A single tyrosine, set among acidic side chains on a helix, is the most distinctive feature of the site considered here. It belongs to the acyl carrier protein of Pseudomonas, a small protein that carries growing acyl chains during fatty acid synthesis. The binder is a 74-residue minibinder. Everything below, structures and outcomes alike, was computed; no binding was measured in an assay.

Target sequence: MDNEALRNKLNVMIAEQLGISEQEVSRGYGGYGHTLENLGADEYDIISLLMALSGEFGISISDEDAQTLDTPKAIYEYILKQTKG

Starting binder sequence: PERLEENRRAARRLLEEVEGAPEEVRELARGVSEHALRKSRRHPEWYAEDFEENLREVLRWARRYRAAKAAAAQ

In silico complex, binder last:
Amino acid sequence: MDNEALRNKLNVMIAEQLGISEQEVSRGYGGYGHTLENLGADEYDIISLLMALSGEFGISISDEDAQTLDTPKAIYEYILKQTKG
Amino acid sequence: PERLEENRRAARRLLEEVEGAPEEVRELARGVSEHALRKSRRHPEWYAEDFEENLREVLRWARRYRAAKAAAAQ
Repeated sequence: MDNEALRNKLNVMIAEQLGISEQEVSRGYGGYGHTLENLGADEYDIISLLMALSGEFGISISDEDAQTLDTPKAIYEYILKQTKG
Repeated sequence: PERLEENRRAARRLLEEVEGAPEEVRELARGVSEHALRKSRRHPEWYAEDFEENLREVLRWARRYRAAKAAAAQ
């Protein structure tokens, strides 16, 4: 899976989990503190998203790493590292 | 309709399992259960085969997530 396909898949999953548009998710890659919480996620949305990502990409997310995955950009970079690396 | 009843029973069993736990754990279990029941209609693949086992894993992860977040916020 190339990086663009990964990013698109991730955007769809985040959009569905948070109930927002993919355009809104895409703004979260701007690195301006567009946290999942600022996009409207509550604690359960975040946990559910991380579990869905773990299952979809076959990765294990540690408790410490989970605390760093607070933006779509952070999640994208993490999954890229875990699946390519 | 049968799956919905099964999911409700699984949530009830989880709440019974944590009855002896501190209130913060019981509140978390209720929140996780309500959220999971609401989401299971929209994301059946996430709960496709074993809603109950996934529910328990979400609770375990939620407890660790809250603890790690609280430690980081000190």

The tyrosine is target Tyr44, with Asp42, Glu43 and Asp45 beside it. Nearby, target Ile47, Leu50 and Met51 offer a nonpolar surface, while Glu16 and Asp63 add further negative charge. In the starting model, helix 2 of the binder placed Leu28, Val32 and His35 against Tyr44, and Lys39 formed a salt bridge with Asp45. Helix 3 set Trp61 on the nonpolar patch and Tyr65 against Glu43, Ile47, Ala66 and Gln67. On the same helix, Arg64 and Arg66 paired with Asp63 and Glu43. Each candidate below was compared with the reference, meaning the best design up to that point.

### Candidate 1: Glu57Met

Glu57Met, on binder helix 3, was predicted to diminish binding, so the reference did not change. In the reference, Glu57 rested against target Met51. The model gave no dependable placement for Met57. A nonpolar side chain might have been expected to suit Met51, so the contacts do not explain the result.

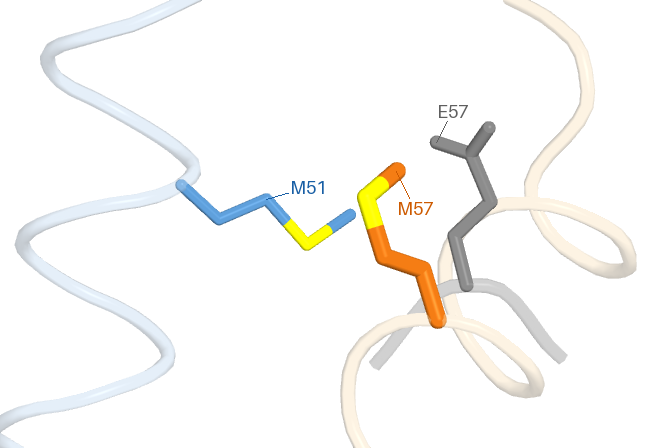
Close-up of Glu57Met beside target Met51, with the old side chain in gray, the new one in orange and the target residue in blue. In every panel, a dashed line is a polar contact in that particular model; the text counts only contacts that most of the models share.

### Candidate 2: Arg42Thr

Arg42Thr, near the end of binder helix 2, was predicted to leave binding about the same, and the reference was kept. Arg42 had made only slight contact with target Glu16 and Gly19, and Thr42 could not be placed reliably. With so little contact at stake, the small effect is perhaps unsurprising.

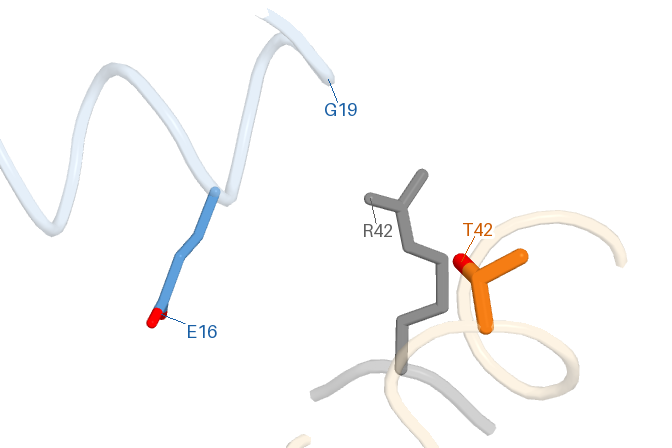
Close-up of Arg42Thr, with target Glu16 and Gly19.

### Candidate 3: Val32Arg

Val32Arg, in the middle of binder helix 2, was predicted to diminish binding and was not carried forward. Val32 had lain against the ring of target Tyr44. The pose with Arg32 was too uncertain to read new contacts from, so the cause remains open.

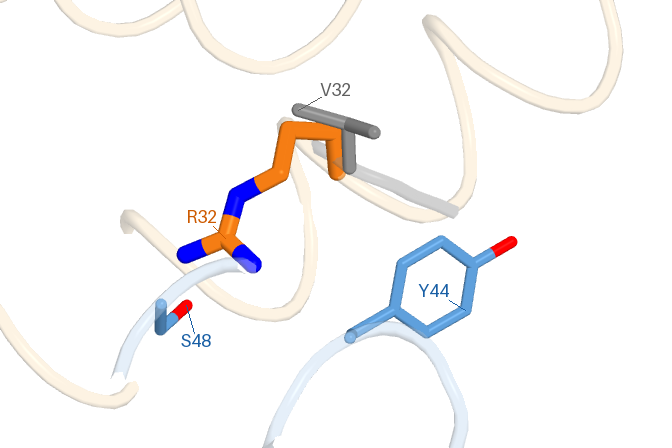
Close-up of Val32Arg near target Tyr44 and Ser48, with the variant laid onto the earlier design's pose.

### Candidate 4: Arg42Met

Arg42Met returned to the end of binder helix 2 and was predicted to make no real difference to binding; the reference stood. The arginine's slight contact with target Glu16 and Gly19 gave way to a methionine with no lasting contact to the target. As with threonine, little appears to have been lost because little was there.

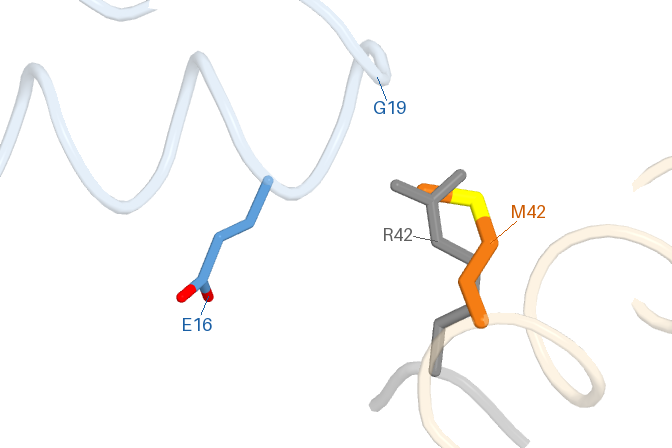
Close-up of Arg42Met, with target Glu16 and Gly19.

### Candidate 5: His35Leu

His35Leu, at the center of binder helix 2, was predicted to diminish binding, leaving the reference as it was. His35 had touched target Tyr44 and Asp45 and formed a hydrogen bond with Asp45. Leu35 had no trustworthy placement, but its side chain cannot hydrogen bond, which probably counts against it beside an aspartate.

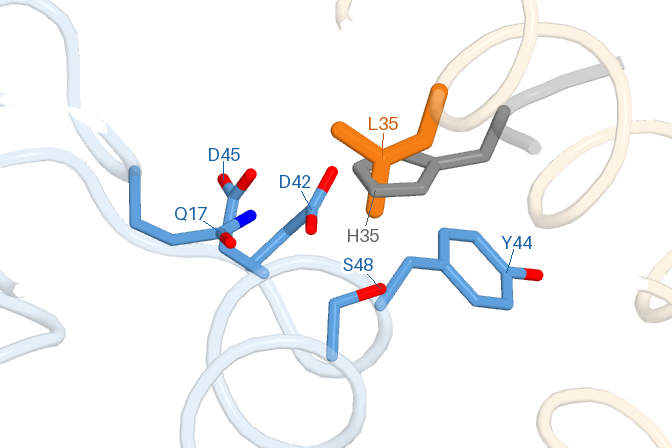
Close-up of His35Leu, with target Gln17, Asp42, Tyr44, Asp45 and Ser48.

### Candidate 6: Arg42Lys

Arg42Lys kept the positive charge at the end of binder helix 2 and was predicted to bind about as well as the reference, which was retained. The original arginine only grazed target Glu16 and Gly19, and the position of Lys42 was uncertain. Threonine, methionine and lysine had now all given much the same result, which suggests a tolerant position.

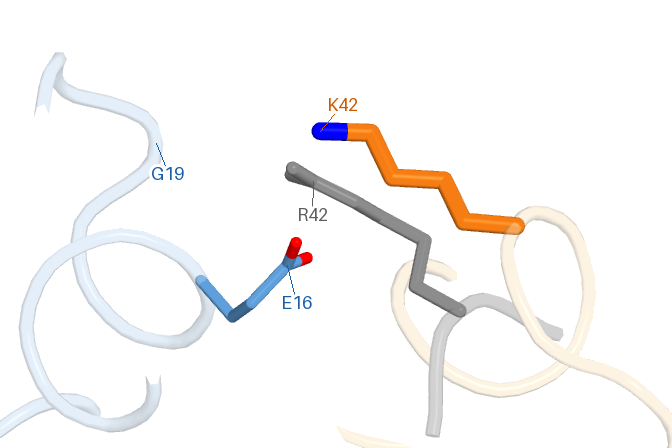
Close-up of Arg42Lys, with target Glu16 and Gly19.

### Candidate 7: His35Asn

His35Asn, again at the center of binder helix 2, was predicted to boost binding and became the new reference. Asn35 kept its contact with target Tyr44 and hydrogen bonded to both Asp42 and Asp45, where histidine had reached only Asp45. Binder Lys39 also picked up a hydrogen bond to target Gln17. A compact polar side chain seems to suit this acidic stretch.

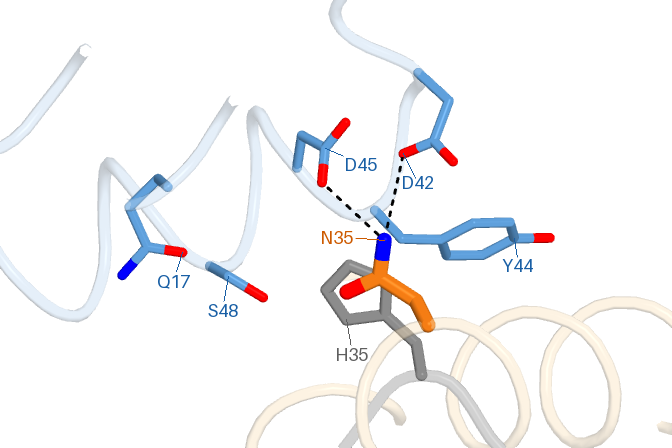
Close-up of His35Asn, with target Gln17, Asp42, Tyr44, Asp45 and Ser48.

### Candidate 8: Val32Met

Val32Met exchanged one nonpolar side chain for a longer one on binder helix 2, and was predicted to diminish binding strongly. The reference, with Asn35, was unchanged. Val32 had sat against target Tyr44, whereas Met32 could not be placed with any assurance. Both side chains are nonpolar, so polarity cannot account for the drop, and the contacts offer no other answer.

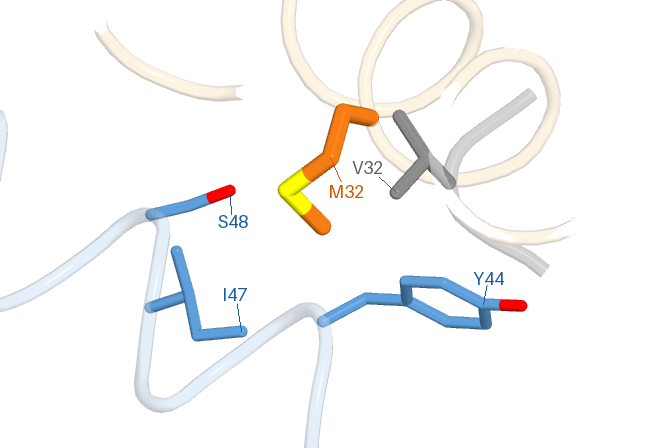
Close-up of Val32Met, with target Tyr44, Ile47 and Ser48.

### Candidate 9: Leu28Phe

Leu28Phe, early in binder helix 2, was predicted to diminish binding by a wide margin and was dropped. Leu28 had made nonpolar contact with target Tyr44. No reliable position emerged for Phe28; its bulkier ring may not have fitted the space that leucine filled.

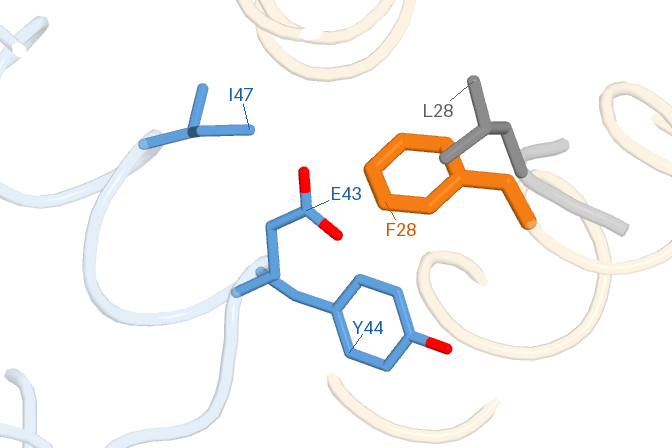
Close-up of Leu28Phe, with target Glu43, Tyr44 and Ile47.

### Candidate 10: Glu57Asp/Ala62Leu/Tyr65Val/Arg66Tyr

Glu57Asp/Ala62Leu/Tyr65Val/Arg66Tyr, all on binder helix 3, was predicted to diminish binding strongly, and the reference was kept. In that reference, Glu57 lay on target Met51 and Ala62 lightly touched Ile47. Tyr65 covered Glu43, Ile47, Ala66 and Gln67, with a backbone hydrogen bond to Gln67, and Arg66 formed a salt bridge with Glu43. None of the replacements had a dependable pose. Loss of the charge at position 66 may have contributed, but the four changes cannot be separated.

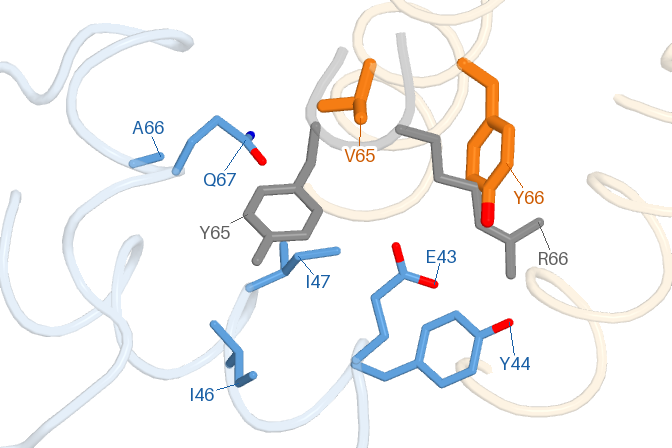
Close-up of Tyr65Val and Arg66Tyr near target Glu43, Tyr44, Ile46, Ile47, Ala66 and Gln67, with the variant laid onto the earlier design's pose.

### Candidate 11: Glu57Lys

Glu57Lys reversed the charge at this helix 3 position of the binder. It was predicted to diminish binding, so glutamate stayed in the reference. Lys57 still rested on target Met51, as Glu57 had. Elsewhere, the hydrogen bond from the binder's Arg42 side chain to the backbone of target Glu16 disappeared. The direct contact was preserved, so it does not explain the decline.

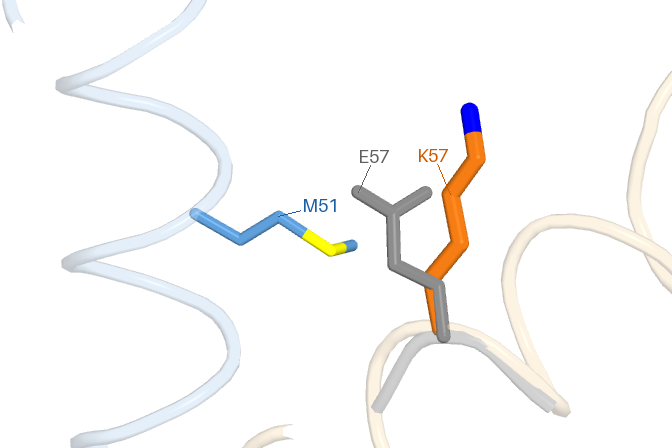
Close-up of Glu57Lys beside target Met51.

### Candidate 12: Arg64Gln

Arg64Gln, on binder helix 3, was predicted to diminish binding and was not adopted. Arg64 had packed against target Asp63 and formed a salt bridge with it; Gln64 made only fleeting contact. The likely reason is simple: glutamine is polar but carries no charge to pair with the aspartate.

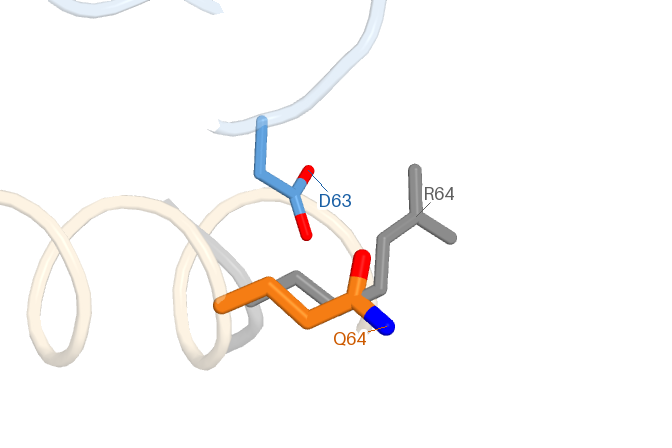
Close-up of Arg64Gln beside target Asp63.

### Candidate 13: Leu15Ile/Arg42Glu/Tyr65Arg/Lys69Arg

Leu15Ile/Arg42Glu/Tyr65Arg/Lys69Arg spread changes over all three binder helices and was predicted to diminish binding; the reference remained in place. Position 15 had no lasting target contact before or after, and position 69 only brushed target Gln67 in both models. Glu42 lost the arginine's hydrogen bond to the backbone of target Glu16. Arg65 gained a salt bridge with Glu43 and stayed on Ile47, but gave up tyrosine's contacts with Ala66 and Gln67. Less nonpolar contact at position 65 may have mattered, though the joint result cannot show it.

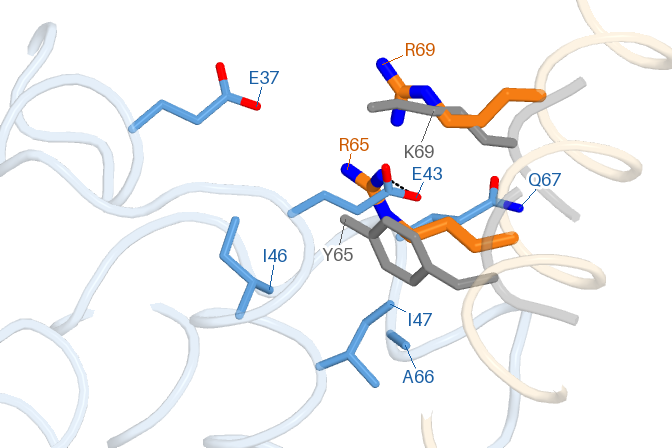
Close-up of Tyr65Arg and Lys69Arg, with target Glu37, Glu43, Ile46, Ile47, Ala66 and Gln67.

### Candidate 14: Gly31Asp/Arg38Asn/Glu57Lys/Ala62Ser

Gly31Asp/Arg38Asn/Glu57Lys/Ala62Ser altered binder helices 2 and 3 together and was predicted to diminish binding greatly. Nothing was carried forward. Before the changes, Gly31 lightly touched target Tyr44, Arg38 formed a salt bridge with Asp42, Glu57 lay on Met51 and Ala62 skimmed Ile47. The model could not settle any of the new side chains. Removing the positive charge of Arg38 opposite Asp42 is one plausible cost among four entangled changes.

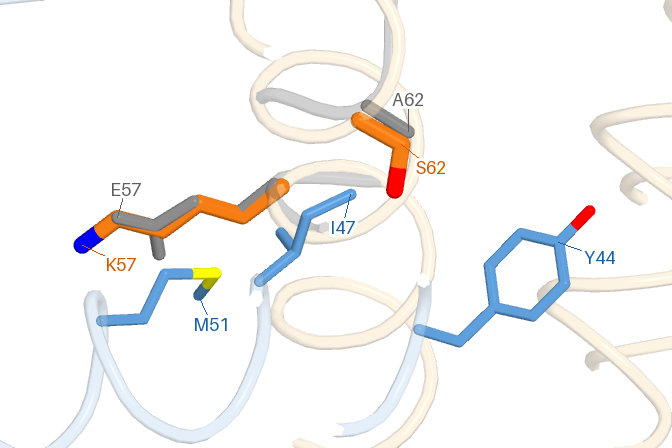
Close-up of Glu57Lys and Ala62Ser near target Tyr44, Ile47 and Met51, with the variant laid onto the earlier design's pose.

### Candidate 15: Asn35His/His43Arg/Trp61Phe/Ala68Lys

Asn35His/His43Arg/Trp61Phe/Ala68Lys restored the original histidine at position 35 and changed three other binder residues. A large loss of binding was predicted, and the reference kept all four of its own residues. There, Asn35 hydrogen bonded to target Asp42 and Asp45, His43 just met Glu16, Trp61 covered Ile47, Leu50 and Met51, and Ala68 touched Asp63 and Gln67. The replacements had no reliable placement. Phenylalanine offers less aromatic surface than tryptophan, which may be part of the cost, but no single change can be blamed.

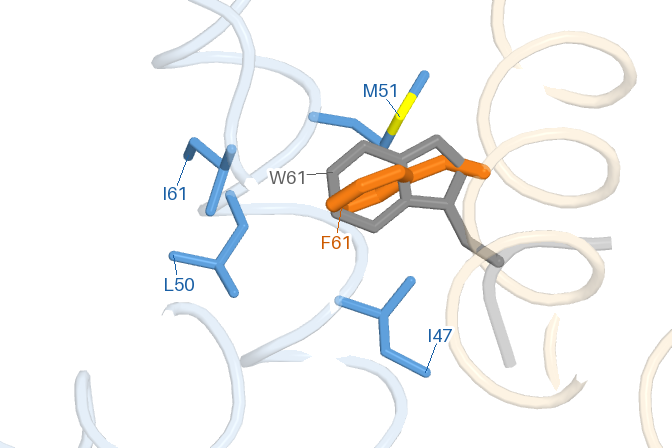
Close-up of Trp61Phe, with target Ile47, Leu50, Met51 and Ile61.

### Candidate 16: Asn54Tyr

Asn54Tyr, at the start of binder helix 3, was predicted to boost binding by a large margin and joined Asn35 in the new reference. Asn54 had scarcely met target Met51, while Tyr54 packed firmly against it. Around it, binder Val58 reached Ser48, Trp61 reached Ser54 and Ala62 settled on Ile47. Some contacts went the other way: Arg42 lost its hydrogen bond to the backbone of Glu16, Trp61 left Ile47 and Arg64 packed less on Asp63. The larger aromatic surface offered to Met51 is the probable source of the gain.

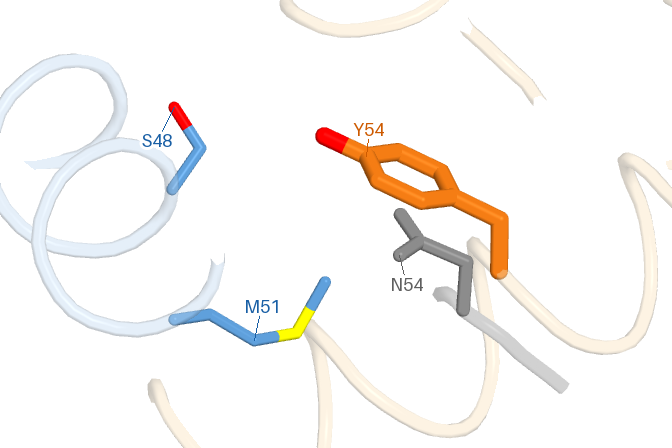
Close-up of Asn54Tyr, with target Ser48 and Met51.

### Candidate 17: Arg42Glu/His43Ile/Tyr54Phe/Glu57Asp

Arg42Glu/His43Ile/Tyr54Phe/Glu57Asp changed two neighboring pairs of binder residues and was predicted to diminish binding strongly, so the reference was retained. Phe54 and Asp57 both still lay on target Met51. Glu42 lost the light contacts arginine had made around Glu16 to Gly19, and Ile43 touched Glu16 less than histidine had. Binder Lys39 also let go of Gln17, and the salt bridge of Arg38 moved from Asp42 to Asp45. A negative charge at position 42, near Glu16, may have been unfavorable, but the contributions remain mixed.

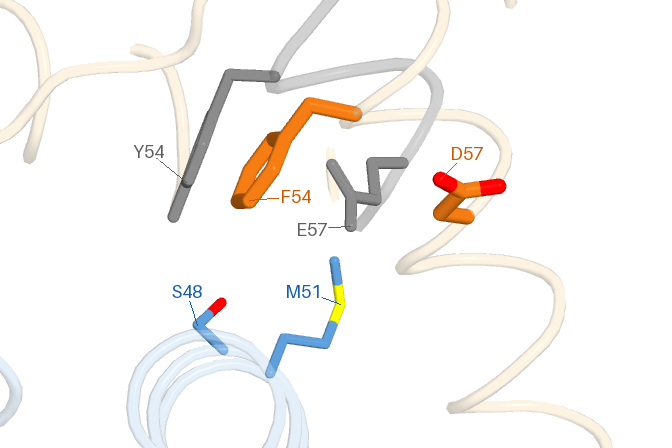
Close-up of Tyr54Phe and Glu57Asp, with target Ser48 and Met51.

### Candidate 18: Tyr65Arg

Tyr65Arg, tested alone on binder helix 3, was predicted to diminish binding by a large amount, and tyrosine stayed in the reference. Tyr65 had spread over target Glu43, Ile46, Ile47, Leu50 and Ala66. Arg65 formed a salt bridge with Glu43 and kept Ile47, but lost the rest. Nearby, Val58 and Trp61 withdrew from Ser48 and Ser54, and Ala62 from Ile47, although Trp61 regained Ile47. The new charge pair apparently did not repay the lost nonpolar contact.

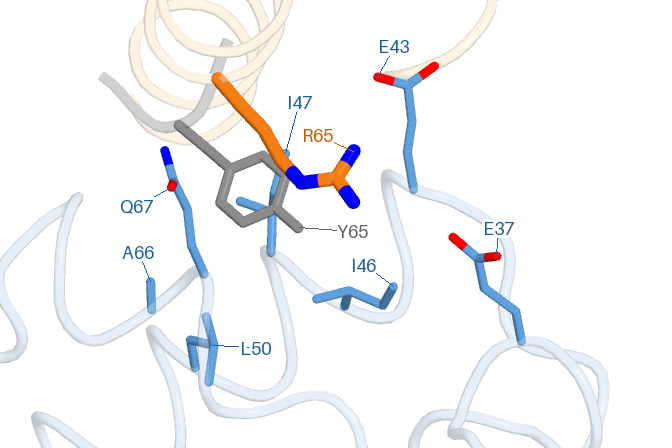
Close-up of Tyr65Arg, with target Glu37, Glu43, Ile46, Ile47, Leu50, Ala66 and Gln67.

### Candidate 19: Pro1Met/Val32Met/Trp46Arg/Ala72Arg

Pro1Met/Val32Met/Trp46Arg/Ala72Arg was predicted to boost binding, and all four changes entered the reference. Met32 now packed on target Tyr44 and Ile47, where valine had touched only Tyr44. Arg46, in a binder loop, kept tryptophan's contact with Glu16 and added a salt bridge. Arg72 packed on Gln67, which alanine had not reached, while position 1 stayed clear of the target. Binder Glu27 gained a hydrogen bond to Tyr44, and Tyr65 contacted Gln67, partly through a backbone hydrogen bond; Arg38 lost its salt bridge with Asp42. Opposite charges at Arg46 and Glu16 offer a plausible benefit, but no change was isolated. Met32 had fared badly alone in an earlier reference, so its value may depend on its surroundings.

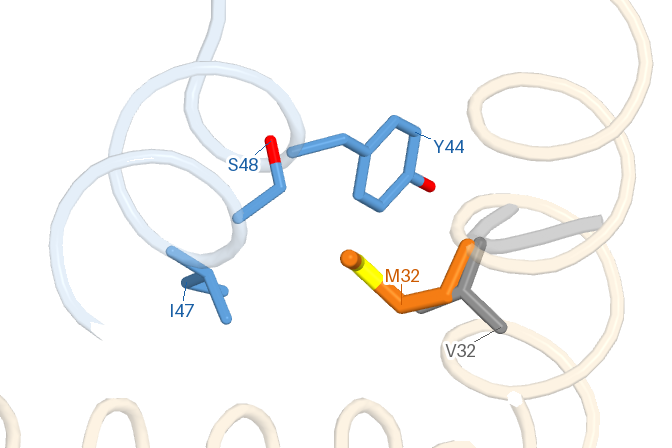
Close-up of Val32Met, with target Tyr44, Ile47 and Ser48.

### The final design

The last candidate was the best overall, and was predicted to bind far better than the starting design. It carries His35Asn, Asn54Tyr and the four changes made together at positions 1, 32, 46 and 72.

Final binder sequence: MERLEENRRAARRLLEEVEGAPEEVRELARGMSENALRKSRRHPERYAEDFEEYLREVLRWARRYRAAKAARAQ

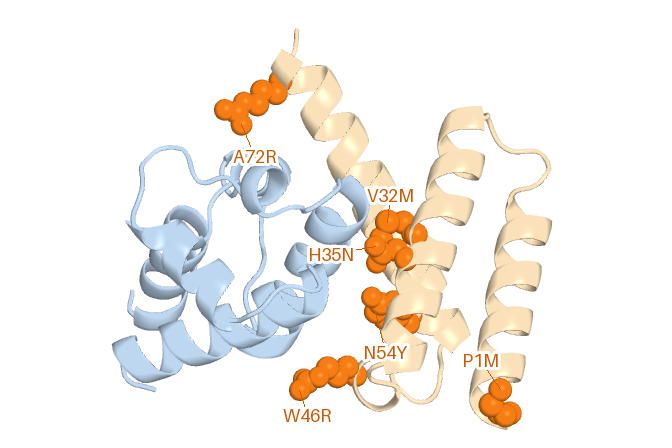
The whole final complex, with the target in pale blue, the binder in pale orange and the side chains that differ from the start as orange spheres.

### What this target wants from a binder

The predictions favor nonpolar and aromatic surface over the target's Ile47, Leu50 and Met51, framed by side chains that answer its acidic residues. On binder helix 3, tyrosine at position 54 had the clearest support. Tyrosine at 65 was also favored, since arginine there was costly even with a salt bridge to Glu43. Trp61 covers the same patch, but its replacement was tried only alongside other changes.

Around target Tyr44, position 35 favored a compact polar residue: asparagine did better than histidine, and leucine did worse than histidine. Leucine suited position 28 better than phenylalanine. Position 32 calls for caution, because methionine failed alone yet appeared in a successful combination.

For charge, arginine at 64 was favored opposite Asp63. Lys39 and Arg66 pair with Asp45 and Glu43 in the final model, though neither was tested alone, and the benefit of Arg46 near Glu16 is likewise unproven. Glutamate at 57 was preferred to methionine or lysine, for reasons the contacts do not reveal. Position 42 tolerated threonine, methionine and lysine, while glutamate appeared there only in combinations that did worse. The predictions therefore advise against giving up the aromatic cover at 65, the charge at 64 or the polar group at 35.